The target was a DUF2087 domain-containing protein, or possibly one domain of it, and the binder was a nanobody. The site combined a loop bearing an aspartate and a phenylalanine, a strand with a tryptophan, the basic loop following that strand, and the N-terminus. All structures and binding effects described here were computed rather than measured, and they may be mistaken.

Target sequence: MEIIKFPFDSVAFFERCVRNKTIPRNDFEKQAILMRLIEDFKDDTFYSEQDVDGSIKKYFEDYALLRREFVNFGYMGRDASGAKYWVTKRKLTKEDVSKNTILRRHAKVFGVLDEK

Starting nanobody: QVQLVESGGGLVQAGGSLRLSCAASGFTVSSLMMYWYRQAPGKEREWVAAIRKKTGAAEYADSVKGRFTISRDNAKNTVYLQMNSLKPEDTAVYYCYVYKGGSYWGQGTQVTVSA

Predicted structure:
């Protein structure tokens, strides 16, 4: 399991996105947002949709989008009804990126998958 | 280091029971929240059950609540899924899962429930 290290200052990037009220369109850049946001959630804990939204909206107005992206990219699990959320990962791996076609394509711009 | 090995799957008639085991190594099962997932052919992997590290309290997907029980045996470092009143729609490969600095899945164990 090999962890992705962002080739840009992810802390500064997150702060700029919050300040500008923008969520990046590039799915690889979006991982830096999601990885920072997931730090605010505890292990061993089930959260309601309201809990997740409440945490995200401290930073971004479109919290429903980011809540869905947590699940889409595997940072959170969710039950079938959407009543329960929990943390399932905190770090992005090279395997995560290589298995997702769009994410892989967006990550190529940054050279993070230059291993054959 | 972290390794998860599922066992106990098989073929069973509807209404029957099975107990799945997830033997863990590289960590203590009571130190991390642990999960069961399943994946039916052609479908996305779905969450089934979880057991909390601190309290050992169980959580279940609505589709299995009342029929399945997650438990652990700390001495054997093993998590179990007792599946009762099985239905054909429970047919899937069952995986245990843990997050410990990364995502770790077992190889899966096949459960097939015939009508």
């Amino acid at each position: 399991m090999e962890i992705i290290k962002f080739p840009f200052d992810s802390v500064a990037f997150f702060e700029r996105c919050v300040r500008n009220k923008t969520i990046p369109r590039n799915d690889f850049e979006k991982q830096a947002i999601l990885m920072r946001l997931i730090e605010d959630f505890k292990d061993d804990t089930f959260y309601s949709e309201q809990d997740v939204d409440g945490s995200i909206k401290k930073y971004f107005e479109d919290y429903a989008l980011l809540r869905r992206e947590f699940v889409n990219f595997g940072y959170m699990g969710r039950d079938a009804s959407g009543a329960k959320y929990w943390v399932t990962k905190r770090k992005l791996t090279k395997e995560d990126v290589s298995k997702n076609t769009i994410l892989r394509r967006h990550a190529k711009v940054f050279g993070v998958l230059d291993e054959k | 280091q972290v390794q998860l090995v599922e066992s106990g799957g098989g073929l069973v008639q509807a209404g029957g029971s099975l107990r799945l085991s997830c033997a863990a190594s590289g960590f203590t099962v009571s130190s991390l929240m642990m999960y069961w997932y399943r994946q039916a052919p052609g479908k996305e992997r779905e969450w089934v059950a979880a057991i909390r590290k601190k309290t050992g309290a169980a959580e279940y997907a609505d589709s299995v609540k009342g029929r399945f029980t997650i438990s652990r045996d700390n001495a054997k470092n093993t998590v179990y899924l007792q599946m009762n009143s099985l239905k054909p729609e429970d047919t899937a490969v069952y995986y245990c899962y843990v997050y410990k600095g990364g995502s770790y899945w077992g190889q899966g164990t096949q459960v097939t429930v015939s009508a």

Residues are numbered sequentially along each chain, without an antibody numbering scheme. At the start, the nanobody's CDR2 and Met33 of CDR1 met the target's Asp44 and Phe46. Its Tyr35 and framework Trp47 lay against the target's Trp86, while CDR3 reached Thr88 through Lys91 and Met1.

The first step was Lys53→Tyr in CDR2. The lysine rested against the target's Asp44 and hydrogen-bonded to it through the backbone. The mutation was disfavored by the calculation, and the starting design remained the current lead. The variant could not be placed reliably on the target; losing a positive charge near the aspartate may have mattered.

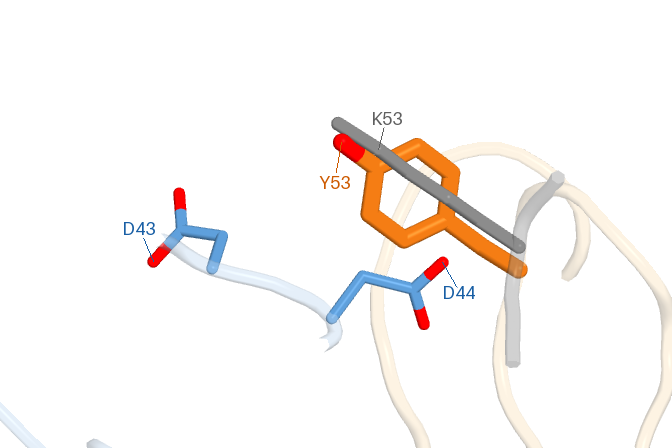
Lys53→Tyr beside the target's Asp43 and Asp44, with the old side chain gray, the new one orange and target residues blue. The close-ups each come from a single predicted structure, whose polar contacts are dashed; the description keeps to bonds found in a majority of the models.

The second step combined Lys53→Tyr with Ala57→Ser in CDR2, plus Tyr97→Phe and Gly101→Asp in CDR3. Lys53 contacted the target's Asp44, Ala57 had no lasting contact, Tyr97 lay against Thr88 and bonded to its backbone, and Gly101 grazed Met1 and Ile3. Predicted affinity increased, and all four mutations entered the current lead. Tyr53 kept both Asp44 contacts, so a positive charge there was evidently dispensable. Ser57 stayed clear of the target, Phe97 touched Thr88 without the hydrogen bond, and Asp101 brushed Met1. The nanobody's Glu59 lost a salt bridge to the target's Lys84. These contacts did not explain the gain, and no single mutation could be credited.

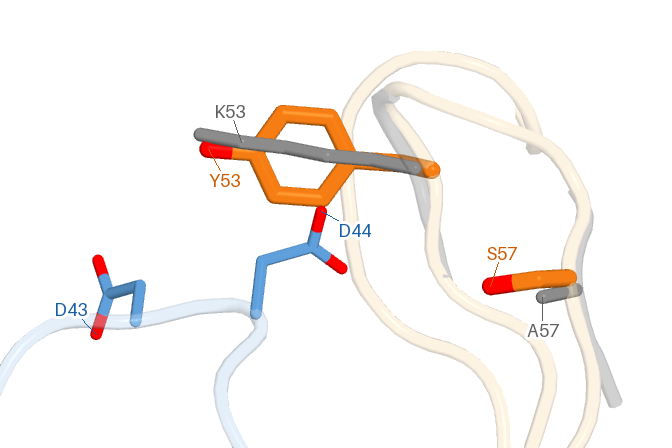
Lys53→Tyr and Ala57→Ser, with the target's Asp43 and Asp44.

Next came Tyr35→Phe in CDR1, removing the hydroxyl from a ring that leaned on the target's Trp86. This was predicted to be harmless but no better, and the lead was unchanged. The pose shifted, with Phe35 touching the target's Phe46, Asp79 and Trp86 while the nanobody's Trp47 lost all three. Its Met33 reached Trp86, and its Tyr37 hydrogen-bonded to the target's Asp79 and Ala80 backbone. Gains and losses apparently canceled.

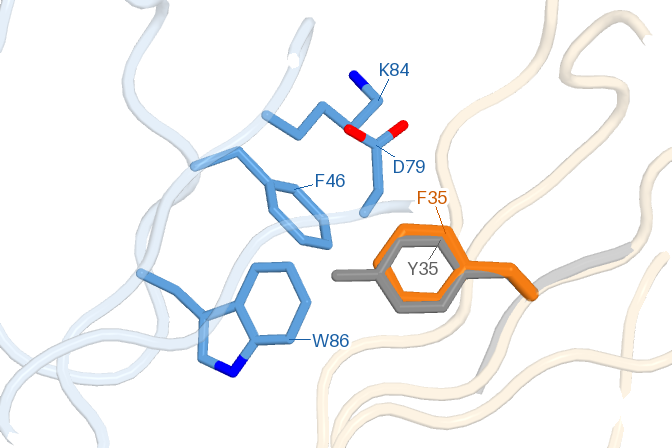
Tyr35→Phe with the target's Phe46, Asp79, Lys84 and Trp86, the old binder superimposed on the new pose.

The fourth step, Arg52→Gln, replaced a CDR2 side chain lying against the target's Asp44. It was predicted to impair binding severely, and no dependable pose emerged. Glutamine is shorter and neutral, so it probably complemented this acidic loop less well.

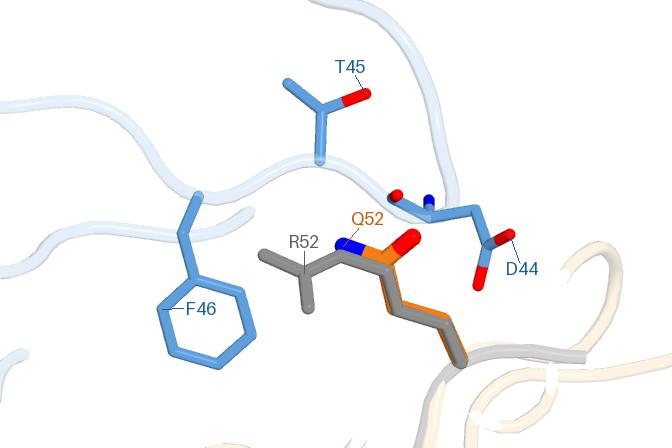
Arg52→Gln near the target's Asp44, Thr45 and Phe46, the variant superimposed on the earlier pose.

The fifth step made Tyr35→Glu, Tyr53→Arg, Tyr99→Arg and Ser103→Lys together. Tyr35 touched the target's Trp86, and Tyr53 its Asp44. In CDR3, Tyr99 lay along Thr88 and Lys89 and bonded to the Arg90 backbone, while Ser103 skimmed Met1 and Thr88. The set was far inferior by the score, with its placement uncertain. A carboxylate against tryptophan and two positive charges near a basic loop were plausible liabilities, but could not be separated here.

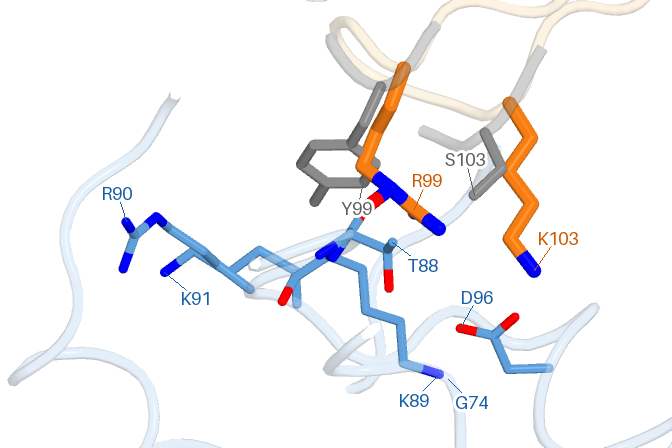
Tyr99→Arg and Ser103→Lys, with target residues including Thr88, Lys89, Arg90 and Lys91.

Tyr35→Asp, Phe97→Ile, Tyr99→His and Asp101→Gly made up the sixth step. The old residues met the target at Trp86, Thr88, the Thr88–Arg90 stretch and, faintly, Met1, respectively. The calculation strongly disfavored the combination and found no convincing arrangement. Putting an acid in place of the ring beside Trp86 was again a suspect, though any of the four could have contributed.

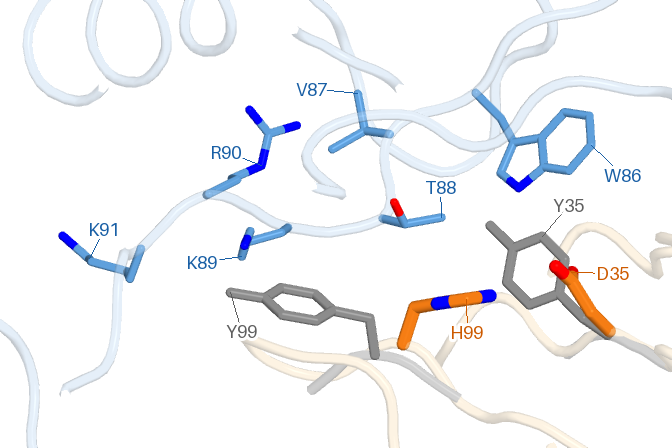
Tyr99→His and Tyr35→Asp along the target's Trp86 through Lys91, the variant superimposed on the earlier pose.

In the seventh step, Lys54→Pro changed a CDR2 residue whose backbone hydrogen-bonded to the target's Asp44. Predicted affinity decreased sharply, and the complex lost its defined pose. Proline lacks an amide hydrogen and restricts the backbone, so it could have broken that bond or distorted the loop.

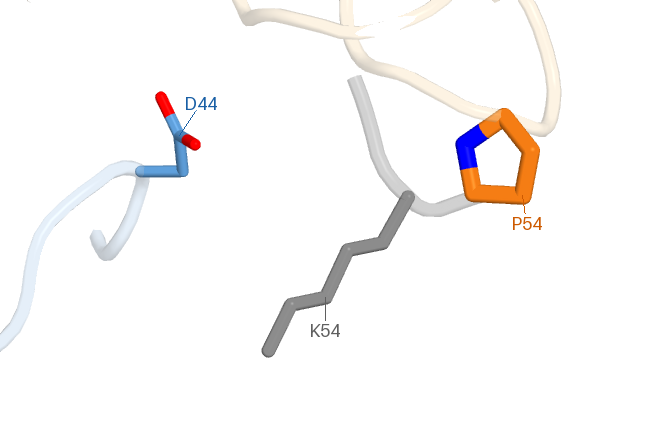
Lys54→Pro beside the target's Asp44.

The eighth step was Met33→Arg, at the CDR1 residue that contacted both Asp44 and Phe46 of the target. It was predicted to be very harmful, leaving no trustworthy model of the complex. Although an aspartate was nearby, a bulky charged group was probably a poor substitute for methionine against the phenyl ring.

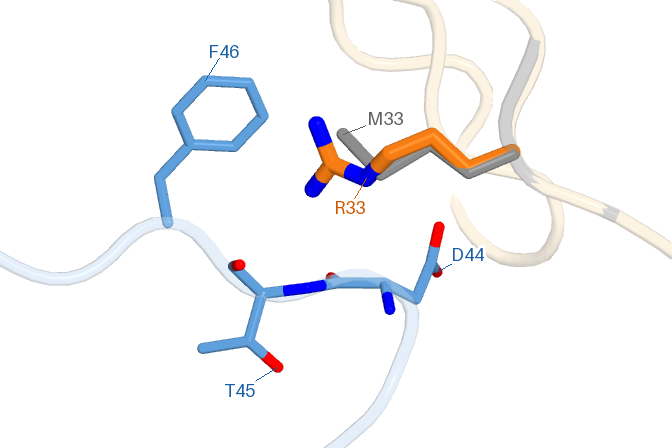
Met33→Arg with the target's Asp44, Thr45 and Phe46, the variant superimposed on the earlier pose.

Met33→Thr then tested a small side chain against the same two target residues. This too was heavily disfavored by the calculation, and the pose was unresolved. Short, branched threonine likely could not reach as far. Together, the two substitutions suggested a need for both length and nonpolar character.

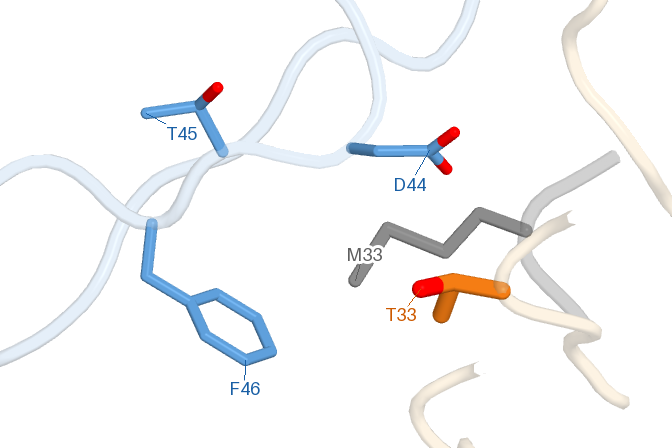
Met33→Thr with the target's Asp44, Thr45 and Phe46.

The tenth step tried Tyr99→Arg alone, replacing the ring that ran along the target's Thr88 and Lys89 and bonded to the Arg90 backbone. A large decrease in predicted affinity followed, without a credible pose. A long cation was presumably unwelcome beside the target's Lys89, Arg90 and Lys91.

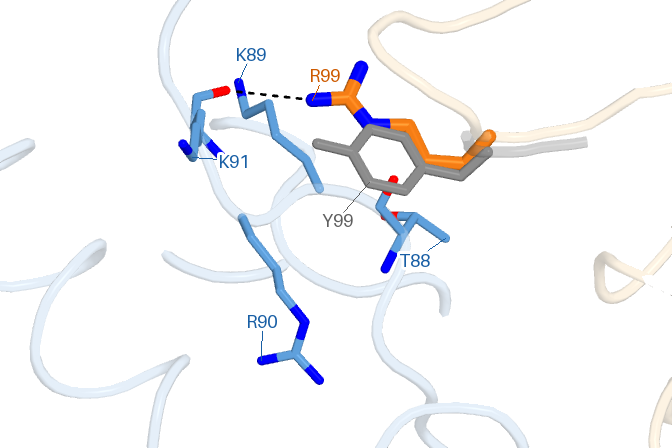
Tyr99→Arg beside the target's Thr88 through Lys91.

Glu59→Leu, the eleventh step, altered a CDR2 residue resting on the target's Phe46. The variant was much inferior by the score and could not be positioned with confidence. Leucine might seem suited to a phenyl ring, and the contacts offered no clear explanation. The glutamate's charge may still have helped near the target's Lys84, even without the earlier salt bridge.

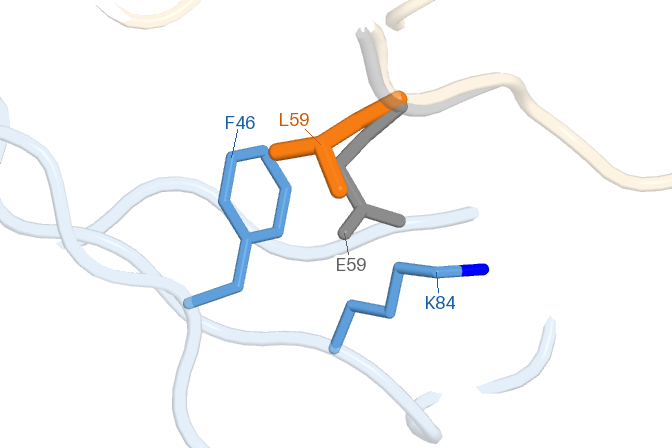
Glu59→Leu near the target's Phe46 and Lys84, the variant superimposed on the earlier pose.

The twelfth step, Gly102→Val, added a side chain where CDR3 only brushed the target's Met1. Predicted affinity was essentially unchanged, and the mutation was not kept. Val102 contacted the target's Met1, Lys91 and Thr93. The nanobody's Asp101 gained a main-chain hydrogen bond with Arg90, while its Tyr99 reached Val87 and traded its bond to the Arg90 backbone for another to that residue. Fitting a branched side chain into the loop may have offset the added contacts.

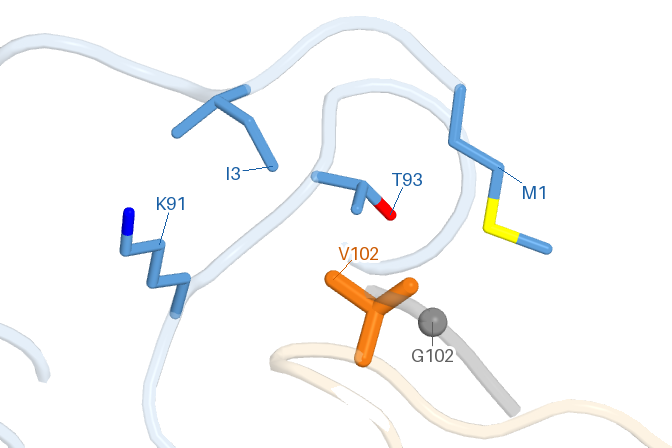
Gly102→Val among the target's Met1, Ile3, Lys91 and Thr93.

The thirteenth step brought together Tyr35→Leu, Arg52→His, Asp101→Asn and Ser103→Val. Tyr35 and Arg52 lay against the target's Trp86 and Asp44, respectively; the other two lightly touched Met1, with Ser103 also near Thr88. The group was predicted to impair binding greatly and gave no reliable pose. Losing Arg52 had already proved costly in the calculation, but the blame could not be apportioned.

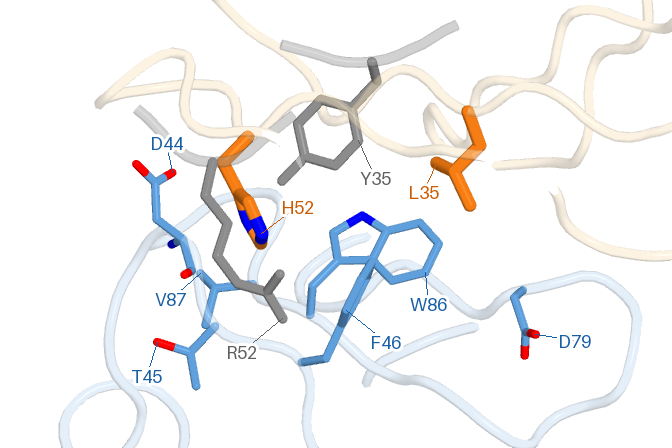
Arg52→His and Tyr35→Leu, with target residues including Asp44, Phe46, Asp79 and Trp86.

The fourteenth step was Tyr99→Ala, which gave up the ring against the target's Thr88 and Lys89 and its bond to the Arg90 backbone. It was strongly favored by the calculation and became part of the current lead. Ala99 touched only Thr88, but the nanobody's Asp101 now formed main-chain hydrogen bonds with both Arg90 and Lys91, and its framework Tyr37 bonded to the target's Trp86. Removing bulk probably let CDR3 settle against the target's backbone, which arginine would not have allowed.

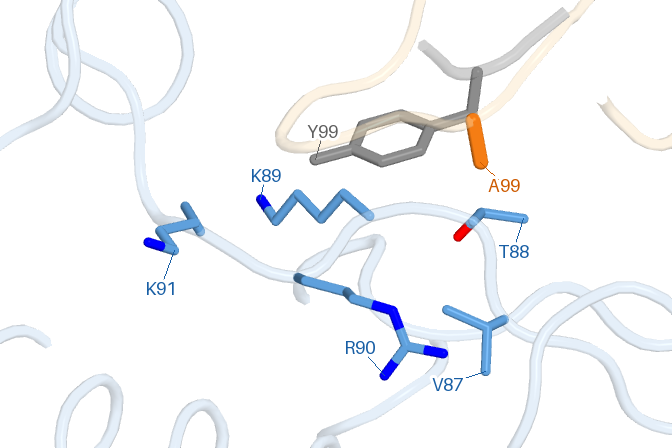
Tyr99→Ala beside the target's Val87 through Lys91.

On that background, the fifteenth step introduced Met33→Arg, Arg52→Leu, Phe97→Tyr and Asp101→Glu. Met33 touched the target's Asp44 and Phe46, Arg52 its Asp44, and Phe97 its Thr88. Asp101 paired with the Arg90 and Lys91 backbone and rested against Lys91. Predicted affinity decreased steeply, and the binding mode became uncertain. Met33→Arg had been very unfavorable alone, so little could be learned about the other three.

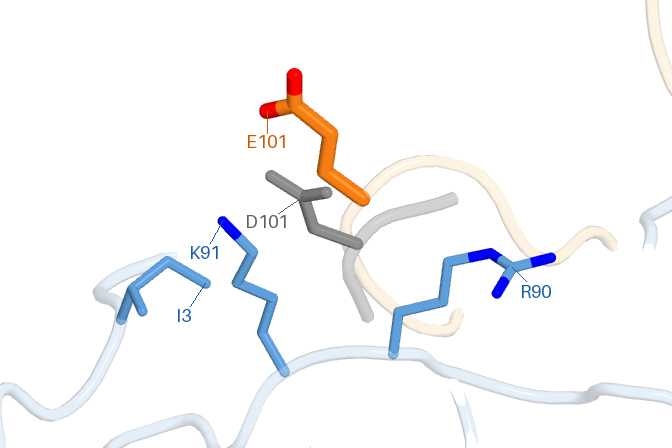
Asp101→Glu near the target's Ile3, Arg90 and Lys91, the variant superimposed on the earlier pose.

The sixteenth step, Leu32→Tyr, changed a CDR1 residue with no persistent target contact. It was predicted to be highly harmful. Tyr32 made no steady contact either, yet the nanobody's Tyr37 lost its bond to Trp86, and its Asp101 lost both main-chain bonds to the target. The larger ring may have acted indirectly, by disturbing the nanobody's own loops.

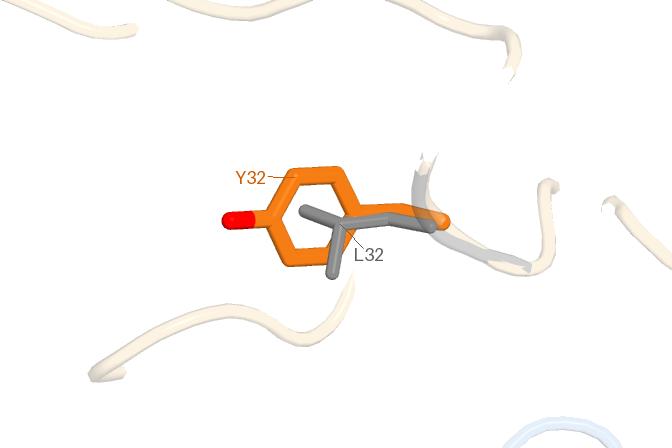
Leu32→Tyr, with no target residue close enough to be drawn.

In the seventeenth step, Gly102→Ala added a methyl group where the glycine now grazed the target's Thr88 and Lys89. This was predicted to improve binding and was carried into the current lead. Ala102 sat against the target's Met1, plausibly adding a nonpolar contact while steadying the loop. Valine had also reached Met1 without a net gain, but with Tyr99 still present, so size was not necessarily the difference.

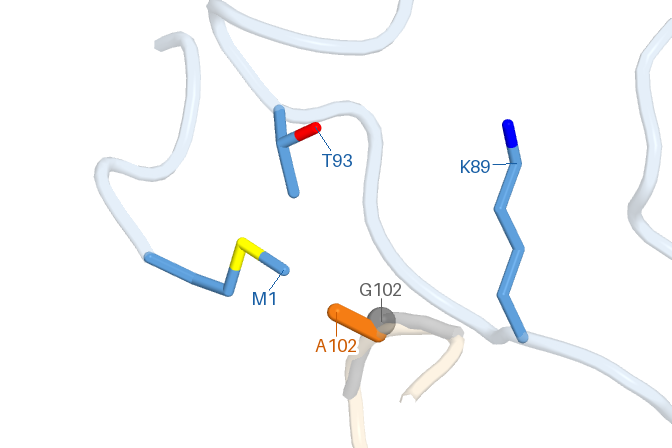
Gly102→Ala with the target's Met1, Lys89 and Thr93.

The eighteenth step revisited Arg52→Gln, with the arginine still against the target's Asp44. The mutation was disfavored by the calculation, though less severely than before, and was not retained. This time the pose held, with Gln52 touching Asp44 and hydrogen-bonding to its backbone. That bond apparently did not make up for arginine's charge and reach.

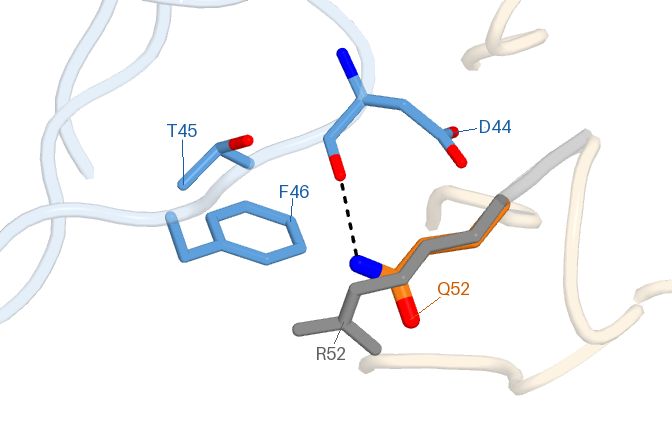
Arg52→Gln with the target's Asp44, Thr45 and Phe46.

The best design overall was the one from the seventeenth step, carrying Lys53→Tyr, Ala57→Ser, Tyr97→Phe, Tyr99→Ala, Gly101→Asp and Gly102→Ala. It was far superior to the start by the score, and its interface was predicted with confidence.

Final nanobody: QVQLVESGGGLVQAGGSLRLSCAASGFTVSSLMMYWYRQAPGKEREWVAAIRYKTGSAEYADSVKGRFTISRDNAKNTVYLQMNSLKPEDTAVYYCFVAKDASYWGQGTQVTVSA

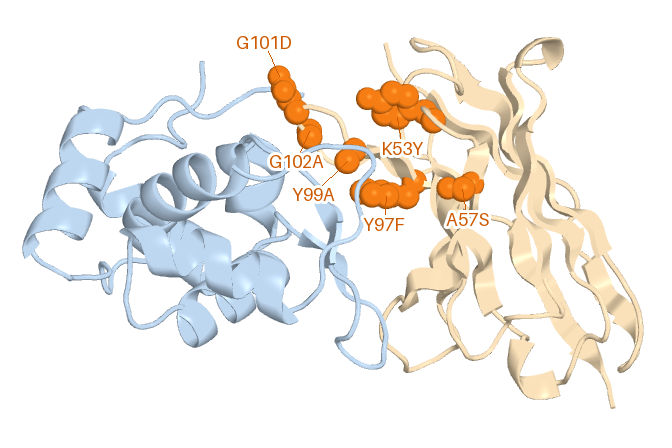
The whole final complex, with the target pale blue, the binder pale orange and side chains differing from the start as orange spheres.

At the target's Asp44 and Phe46, the predictions favored a long nonpolar methionine at binder position 33, arginine at 52 and glutamate at 59, with the backbone of 53 and 54 available for hydrogen bonding. Around the target's Trp86 they favored aromatics: tyrosine or phenylalanine at 35, supported by Tyr37 and Trp47, which were never varied. Along the target's Thr88 through Lys91 and Met1, they favored a compact CDR3, with alanine at 99 and 102, Phe97 against Thr88, and the backbone of 101 paired with Arg90 and Lys91.

The predictions argued against arginine or threonine at binder position 33, glutamine at 52, proline at 54, leucine at 59, a bulky or positive residue at 99, and tyrosine at 32, even though that position lay outside the interface. Overall, they favored preserving the contacts at the target's Asp44, Phe46 and Trp86 while leaving CDR3 room to meet the backbone of the basic loop.